# An antibody Fv against a Prevotellaceae sorting-domain protein

A protein surface that mixes strands with loops, and oily side chains with polar ones, poses a problem of exchange. A binder gains by shielding hydrocarbon from water, but it must give new partners to the polar groups it buries along the way. Here that problem was set by a secretion system C-terminal sorting domain-containing protein from Prevotellaceae, possibly one domain of a longer chain.

Target sequence: MRMPSATQVAADYEDRVVTVGISRYTGNVQVYVYDANGIVVGYTVSSISGSGTVTLDTSNLPQGDYTLCIILDNATYSGEFLI

Starting antibody Fv: VH: EVQLQQSGVELVRAGSSVKMSCKASGYTFTDYAMNWVKQRPGQGLEWIGYNYAGFGITAYNEKFKGKTTLTVDKSSSTAYMQLRSLTSEDSAVYFCARSYYEDDYTIIDYWGQGTTLTVSS VL: DIQMTQIPSSLSASLGDRVSISCRASQDIENELNWYQQKPDGTIKLLIYFASKLHSGVPSRFSGSGSGTDYSLTISNLEQEDIATYFCQQLYIVPYTFGGGTKLEIK

Predicted structure:
């Protein structure tokens, strides 16, 4: 694995599911999805011990632009994706 | 050859915003993260955050959350940092630096030359 | 946040000397530590990554060691071009914090 794929936090969108991978972290993880108007349209929270994944189903969301926000105890990650 | 070319010296008024750039060449831009680092005169280095162009993921040091916005333009292989509501505390040299993740560890390997920002009252 | 304590803050040595710079993390960082050189003109270059691995093109007189919380950079056979400020940085978890720096002068 020579090329970087991600940092401590990585995200992917496939088959109407957002998947967030987290490594070297213990604590709560909050995942938000915002629509183009800034309205929360998806939310989940999970506990991670060491490493783990968090998923959020987007099957009920219309086509459009969305913002993913991932909140750890001492860091916030964000990204944009299309449905 | 990997090169990170940063935009020129900025002299701006307090209360305004500034956007500085870091143009990458010599590698596949979307395979790496671009980090930003602040250095005030006589002080050490502070990590601001990164933007990972491949997946569009941005991370912020909580200290700089609200002060900074990190973006990229994939078509020009350029990373940007915007600083808002400028004060004299924002006067510093700002570096961009490339990183990647290999075998479960992060490596920051190449640095830009730095952009000097001076905020006038 | 992980605190990085770097000692000494400044160092004066002679050409040909061997010097060591210490970097201590407030928790185990599992060798996720880089060493950087900042020349007087402000340019920054990677010297050592993953605590002990020498970056391409860096002279072999630079070496890194340590594990857990305690790390060091050793410069053997000091040369005039080694006048610089040296920084460690942990890359284990965000925010990726730096040591306070060590200013090296040759007398």
């Amino acid at each position: 694995m020579r090329m970087p794929s991600a940092t401590q936090v990585a995200a992917d969108y496939e088959d109407r599911v957002v998947t967030v991978g987290i490594s070297r972290y213990t604590g709560n993880v909050q995942v938000y999805v915002y629509d183009a108007n800034g309205i929360v349209v998806g939310y989940t929270v999970s506990s991670i011990s060491g490493s783990g994944t968090v998923t959020l189903d987007t099957s009920n969301l219309p086509q459009g632009d969305y913002t993913l926000c991932i909140i750890l105890d001492n860091a916030t990650y964000s990204g944009e994706f299309l449905i | 050859e990997v090169q990170l070319q940063q935009s020129g010296v900025e002299l701006v008024r307090a209360g305004s915003s500034v956007k500085m750039s870091c143009k990458a060449s010599g590698y596949t831009f979307t395979d790496y993260a671009m980090n930003w680092v602040k250095q005030r005169p006589g002080q050490g280095l502070e990590w601001i955050g990164y933007n990972y162009a491949g997946f569009g993921i941005t991370a912020y040091n909580e200290k700089f959350k609200g002060k900074t916005t990190l973006t990229v333009d994939k078509s020009s292989s350029t990373a940007y940092m915007q600083l808002r509501s400028l004060t004299s505390e924002d006067s510093a040299v700002y570096f961009c630096a490339r990183s990647y993740y290999e075998d479960d560890y992060t490596i920051i390997d190449y640095w830009g030359q730095g952009t000097t920002l001076t905020v006038s009252s | 946040d992980i605190q990085m304590t770097q000692i000494p803050s400044s160092l004066s040595a002679s050409l040909g000397d061997r010097v060591s710079i210490s970097c201590r993390a407030s928790q185990d960082i599992e060798n996720e530590l880089n060493w950087y050189q900042q020349k007087p003109d402000g340019t920054i270059k990677l010297l050592i990554y993953f605590a002990s691995k020498l970056h391409s093109g860096v002279p072999s007189r630079f070496s890194g060691s340590g594990s857990g919380t305690d790390y060091s950079l050793t410069i053997s056979n000091l040369e005039q071009e080694d006048i610089a400020t040296y920084f460690c940085q942990q890359l284990y978890i965000v925010p990726y914090t730096f040591g306070g720096g060590t200013k090296l002068e040759i007398k």

All structures and outcomes described here came from computation, and none was tested by experiment. Residues are numbered sequentially along each chain, not by an antibody numbering scheme. Each round made one or more substitutions in the reference, meaning the best design up to that point. The first reference was the starting Fv, which could not be placed reliably on the target.

## The ring of binding loops

In the heavy-chain D31W variant, the interaction with the target was predicted to be weakened. A small acid in CDR-H1 gave way to a large aromatic side chain. Neither version had a dependable position on the target, so no contact could explain the loss, and D31 stayed.

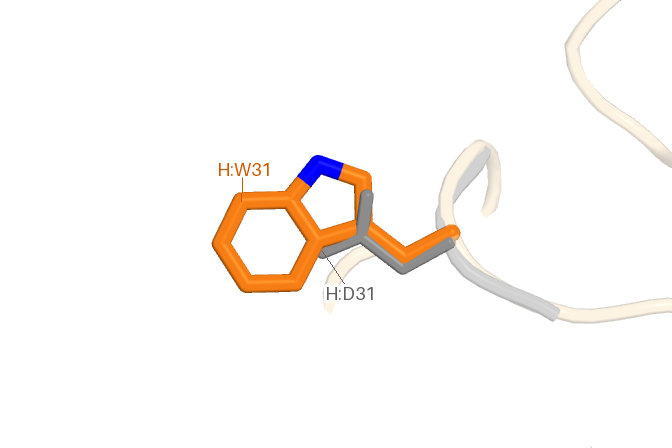
Heavy-chain D31W, with the old binder overlaid on the new pose, the old side chain gray and the new one orange; target residues, blue in these close-ups, are too distant to appear. Each close-up shows one of several predicted models, with close polar atoms joined by dashes; the text goes by what most predictions agree on, which may be fewer bonds.

Predicted binding strength for the light-chain V94N variant seemed lower than for the reference. The substitution put a polar amide in place of a branched hydrocarbon in CDR-L3. The binding orientation remained unsettled, leaving the cause unknown, and valine was kept.

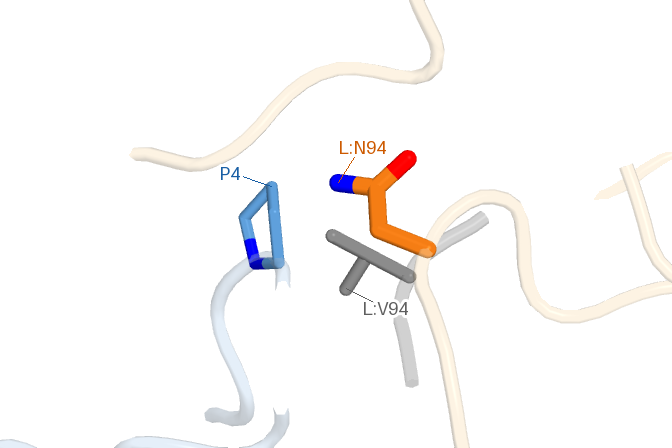
Light-chain V94N near target P4, with the old binder overlaid on the new pose.

Making light-chain Y92Q, the modelling suggested, would probably compromise binding. Glutamine preserved some hydrogen-bonding capacity at this CDR-L3 position but gave up the flat aromatic face. No trustworthy complex emerged, and the substitution was dropped.

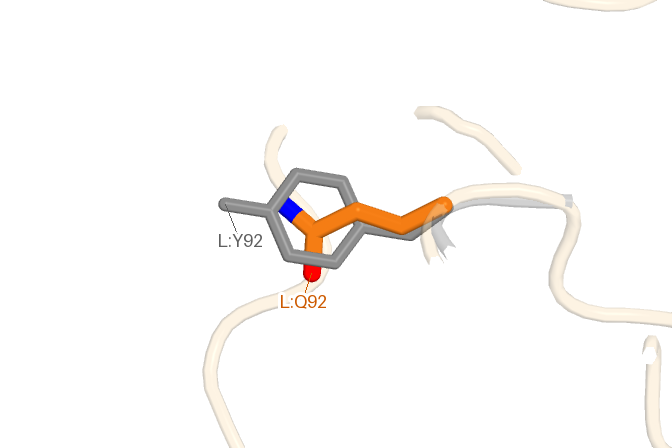
Light-chain Y92Q, with the old binder overlaid on the new pose and no target residue within drawing range.

Introduced into the binder, heavy-chain Y50R gave a poorer computed affinity. A ring at the start of CDR-H2 became a flexible cation, which is costly to bury without a partner. Whether that mattered could not be read from so uncertain a complex, and Y50 remained.

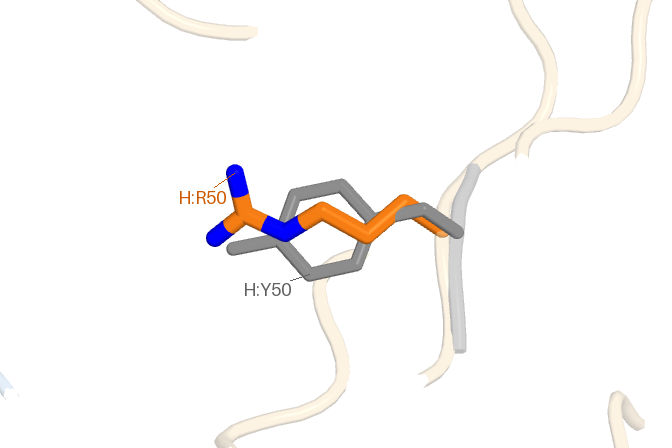
Heavy-chain Y50R, with the old binder overlaid on the new pose and no target residue nearby.

With light-chain Y92E, the modelled interaction was weakened, and the variant was set aside. An acid had now failed to improve on tyrosine, as the matching amide had. This hinted that the ring was useful, although no reliable contacts were available to confirm it.

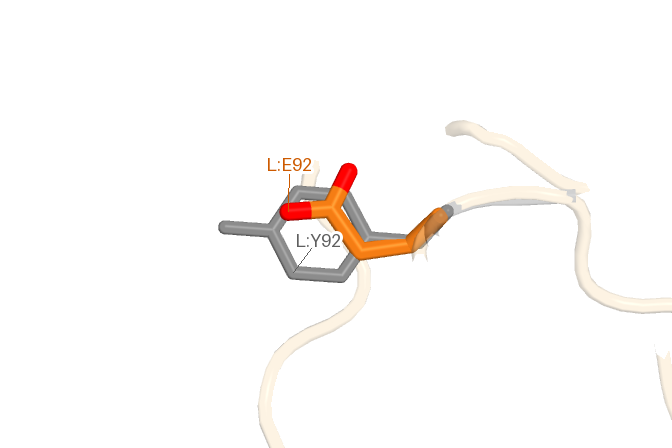
Light-chain Y92E, with the old binder overlaid on the new pose and no target residue close enough to show.

Binding of the heavy-chain S99P variant was computed to fall below that of the reference. Proline restricts the backbone and removes its hydrogen-bond donor, which may have distorted CDR-H3. The placement of the Fv was still ambiguous, and serine was retained.

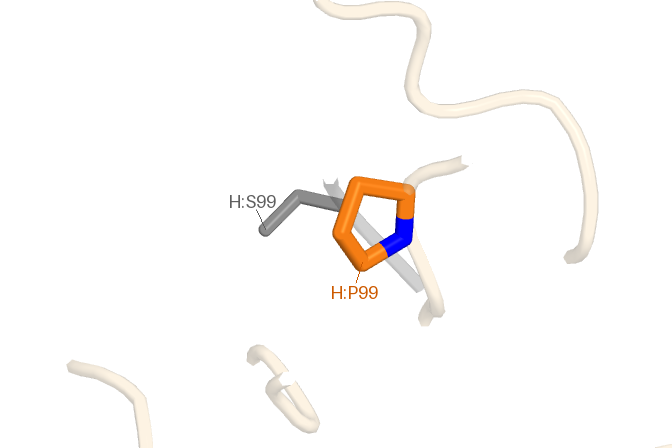
Heavy-chain S99P, with the old binder overlaid on the new pose and no target residue in range.

If heavy-chain D31T were made, binding would be expected to suffer. Small, neutral threonine thus joined bulky tryptophan in faring worse than aspartate, so excess size could not be the whole explanation. The complex stayed undefined and the reference unchanged.

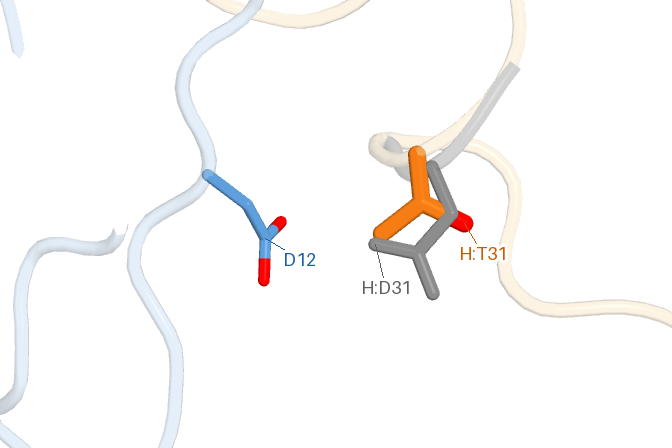
Heavy-chain D31T near target D12, with the old binder overlaid on the new pose.

Introduced together, heavy-chain Y100R and light-chain E32L lowered the predicted affinity. The pair added a positive charge to CDR-H3 and removed a negative one from CDR-L1. Their effects could not be separated, no credible pose appeared, and both were discarded.

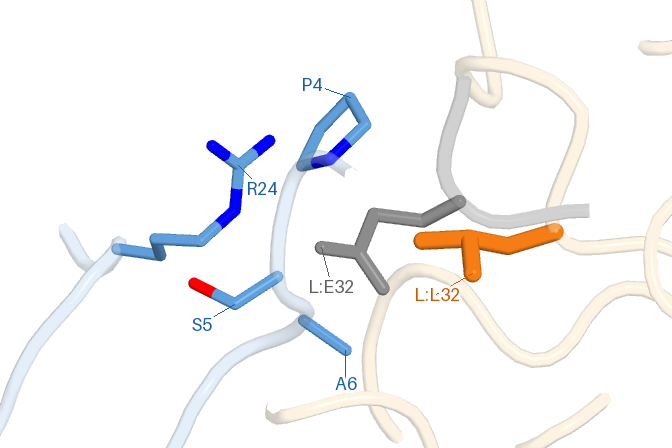
Light-chain E32L with target P4, S5, A6 and R24.

## CDR-H2 and its surroundings

In the heavy-chain I57N/Y100I variant, the computed interaction was weakened. CDR-H2 lost a hydrophobic side chain while CDR-H3 lost an aromatic one. Without a settled interface, neither substitution could be singled out, and neither was kept.

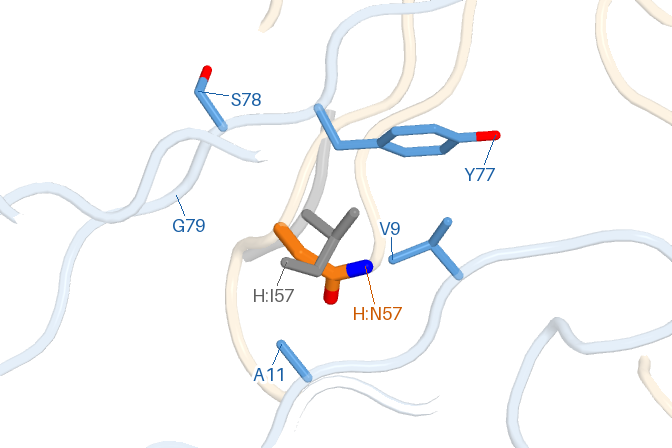
Heavy-chain I57N with target V9, A11, Y77, S78 and G79.

Predicted binding for heavy-chain I57T/T58V also seemed lower than for the reference, which stood. The hydroxyl effectively moved from one CDR-H2 position to its neighbour. Both variants with a polar residue at 57 had now lost ground, but each carried a second substitution and neither docked convincingly.

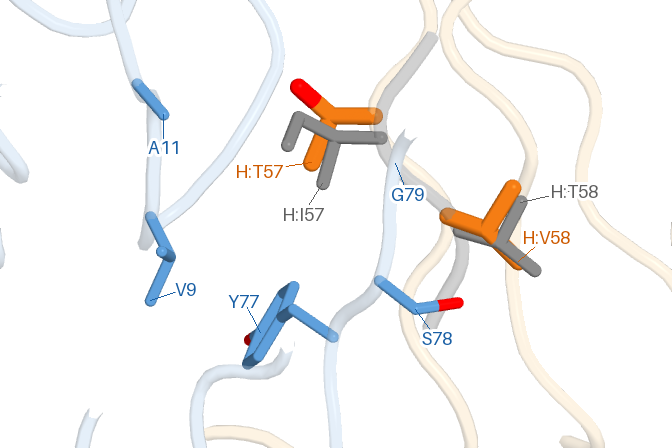
Heavy-chain I57T/T58V with target V9, A11, Y77, S78 and G79.

Making heavy-chain G56S/T58I would probably improve binding, according to the prediction, and this variant became the reference. Where there had been no dependable pose, the backbone of heavy-chain S56 now hydrogen-bonded to that of target E80, and the backbone of heavy-chain I58 to that of target S78.

Both target residues lie in a strand, and this alternating pattern is typical of one strand pairing with another. Because the bonds used main-chain atoms, the new side chains presumably helped by shaping the loop: serine is less flexible than glycine, and isoleucine suits an extended backbone. Neither could be credited alone, and the earlier T58V pair showed that a branched hydrocarbon at 58 was no guarantee.

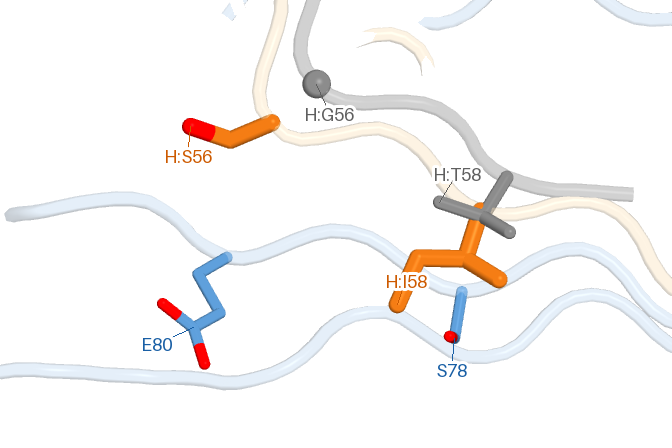
Heavy-chain G56S/T58I with target S78 and E80.

Introduced into this reference, heavy-chain I57F raised the predicted affinity greatly and was carried forward. Isoleucine had rested against target M3. Phenylalanine kept that contact and also reached target M1, I70, Y77, S78 and G79. Farther away, heavy-chain Y101 came to lie against target T7, and light-chain V94 gained a backbone hydrogen bond to target Q8.

Position 57 sat between the two backbone-bonded residues, and its larger ring probably covered a mostly apolar patch spanning the target's N-terminal loop and its strands. That reading also fitted the earlier losses with the smaller, polar asparagine and threonine, though those had not been tested singly.

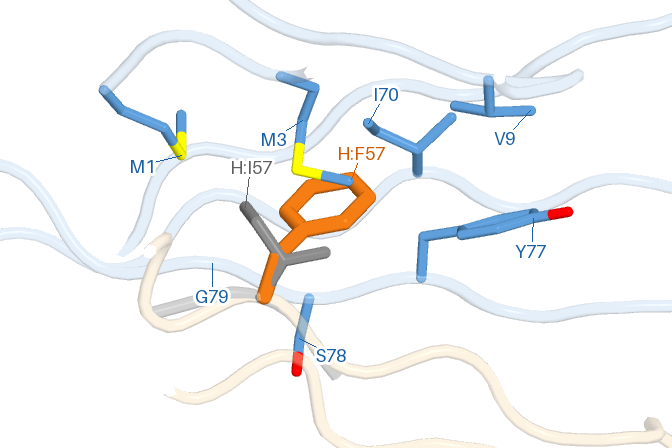
Heavy-chain I57F with target M1, M3, V9, I70, Y77, S78 and G79.

In the heavy-chain S56N/I58T variant, the predicted interaction was severely weakened, and the pair was rejected. The backbone bonds to target E80 and S78 could no longer be assigned, because the whole pose became uncertain despite the presence of F57. Asparagine and threonine have the same main-chain donors and acceptors as the residues they replaced, so a change in loop shape or local packing was a plausible cause. Which substitution did the damage remained open.

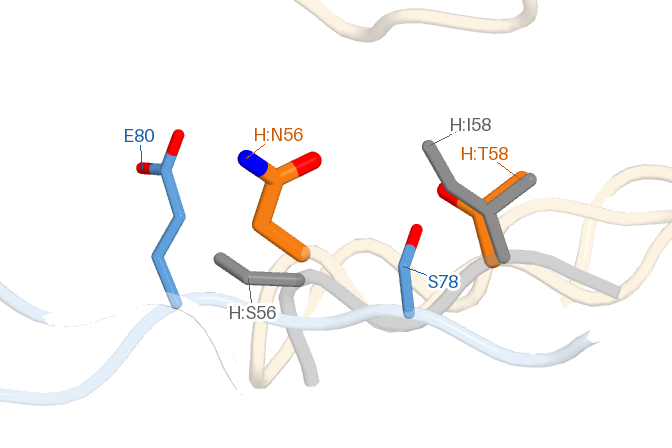
Heavy-chain S56N/I58T with target S78 and E80.

Binding strength for the heavy-chain F55Y variant was computed to be higher than for the reference, which it replaced. Tyrosine lay against target R2, M3 and P4, just as phenylalanine had, and nearby heavy-chain Y52 gained contact with target M3. The added hydroxyl had no identified hydrogen-bond partner. It may have suited a partly solvated rim while the ring preserved the packing, or it may have eased Y52 into place.

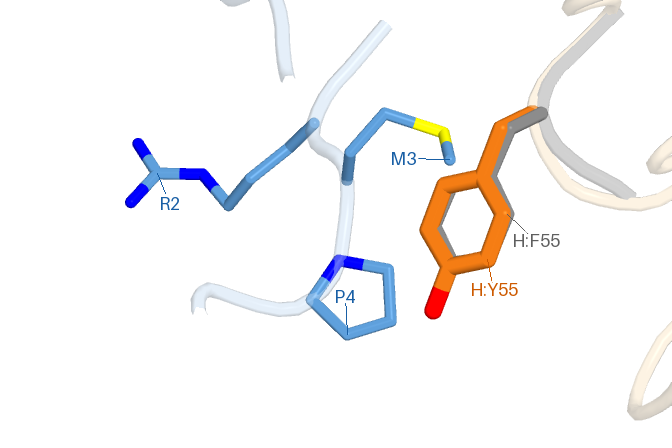
Heavy-chain F55Y with target R2, M3 and P4.

## CDR-L1, CDR-H3 and CDR-L3

If light-chain N31D were made, predicted binding would probably be about the same. Neither the amide nor the similarly shaped acid touched the target consistently, which likely explained why this CDR-L1 position tolerated a new charge. The reference kept N31.

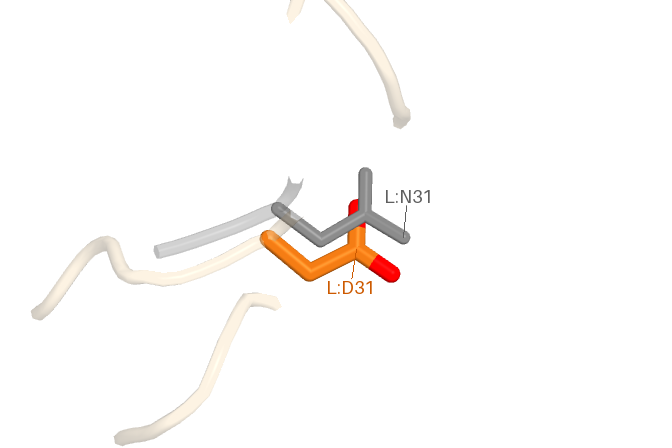
Light-chain N31D, with no target residue near enough to draw.

Introduced into CDR-H3, heavy-chain I108T reduced the modelled affinity and was not adopted. Neither residue made a lasting contact with the target, yet the interface shifted: heavy-chain Y101 gained contact with target P4, while light-chain P95 lost its contact with target N74. The isoleucine may have supported the loop or the packing between the variable domains, a role that smaller, polar threonine would fill less well.

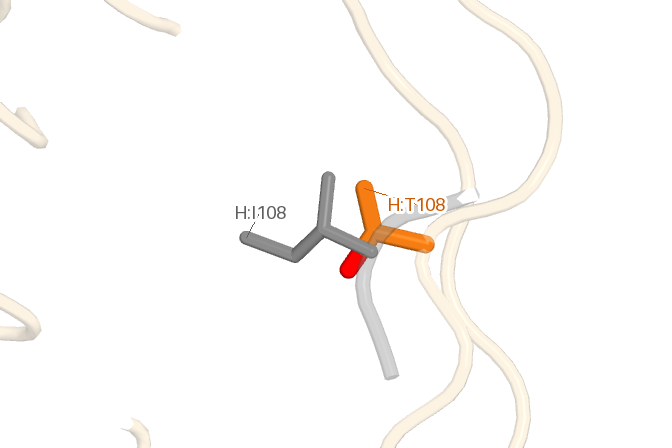
Heavy-chain I108T, with no target residue in its immediate vicinity.

In the light-chain P95M variant, the interaction was predicted to be much weaker, so proline stayed. Methionine still lay against target N74. Heavy-chain Y101 gained contact with target P4 and light-chain V94 with target Y77, while heavy-chain Y52 lost its contact with target M3.

These exchanges did not readily account for so large a loss. Proline at this position commonly fixes the turn of CDR-L3, and a flexible methionine may have let the loop, and with it the Fv, settle differently. Added contacts did not by themselves signal a better design.

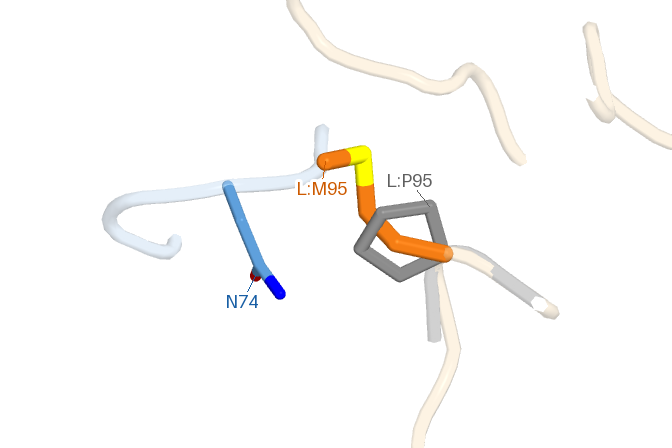
Light-chain P95M with target N74.

## The interface as a whole

The best design carried heavy-chain F55Y/G56S/I57F/T58I, all in CDR-H2, with the light chain unchanged. It was predicted to bind far better than the starting Fv, and its modelled interface was well defined.

Final design: VH: EVQLQQSGVELVRAGSSVKMSCKASGYTFTDYAMNWVKQRPGQGLEWIGYNYAGYSFIAYNEKFKGKTTLTVDKSSSTAYMQLRSLTSEDSAVYFCARSYYEDDYTIIDYWGQGTTLTVSS VL: DIQMTQIPSSLSASLGDRVSISCRASQDIENELNWYQQKPDGTIKLLIYFASKLHSGVPSRFSGSGSGTDYSLTISNLEQEDIATYFCQQLYIVPYTFGGGTKLEIK

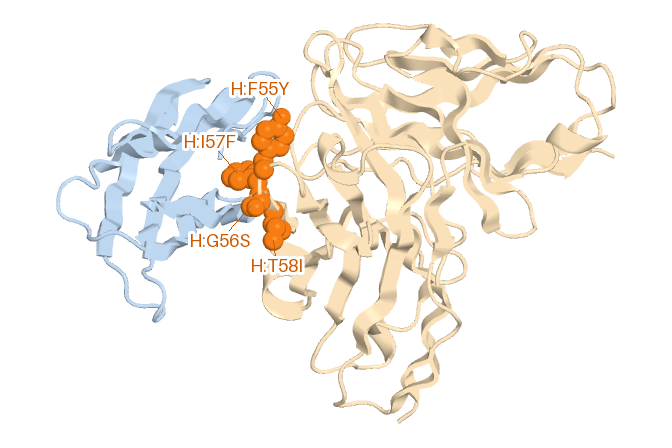
The whole final complex, with the target pale blue, the binder pale orange and the side chains that differ from the start shown as orange spheres.

The predictions favored a binder that paired its backbone with the target's strand. Heavy-chain S56, I58 and Y60 made main-chain hydrogen bonds to target E80, S78 and T76, respectively, with serine and isoleucine the best combination tried at 56 and 58. The framework extended this seam: heavy-chain E62 bonded to target N74 and T76, and K65 to target T76.

Beside the seam, they favored aromatic side chains. Heavy-chain F57, the most valuable single substitution, covered target M3, A11, I70, Y77 and S78 in the final model. Heavy-chain Y55 and Y52 lay along the target's N-terminal loop, and heavy-chain Y101 met target T7.

On the light-chain side, the acid of E32 formed a salt bridge with target R24, against which Y92 and I93 also packed. Light-chain V94 made backbone hydrogen bonds to target Q8 and N74, and P95 rested on target N74. The earlier losses at light-chain 32, 92 and 94 were consistent with these roles, although they arose before the pose was defined and E32L was never tested alone.

The predictions argued most strongly against disturbing the heavy-chain S56/I58 pair or replacing light-chain P95 with methionine, and less strongly against a polar replacement for heavy-chain I108. Small polar residues at heavy-chain 57 also looked unpromising. Overall, they favored an extended backbone along the target's strand, aromatic rings over the adjoining apolar surface, and preservation of the residues that appeared to hold the loops in shape.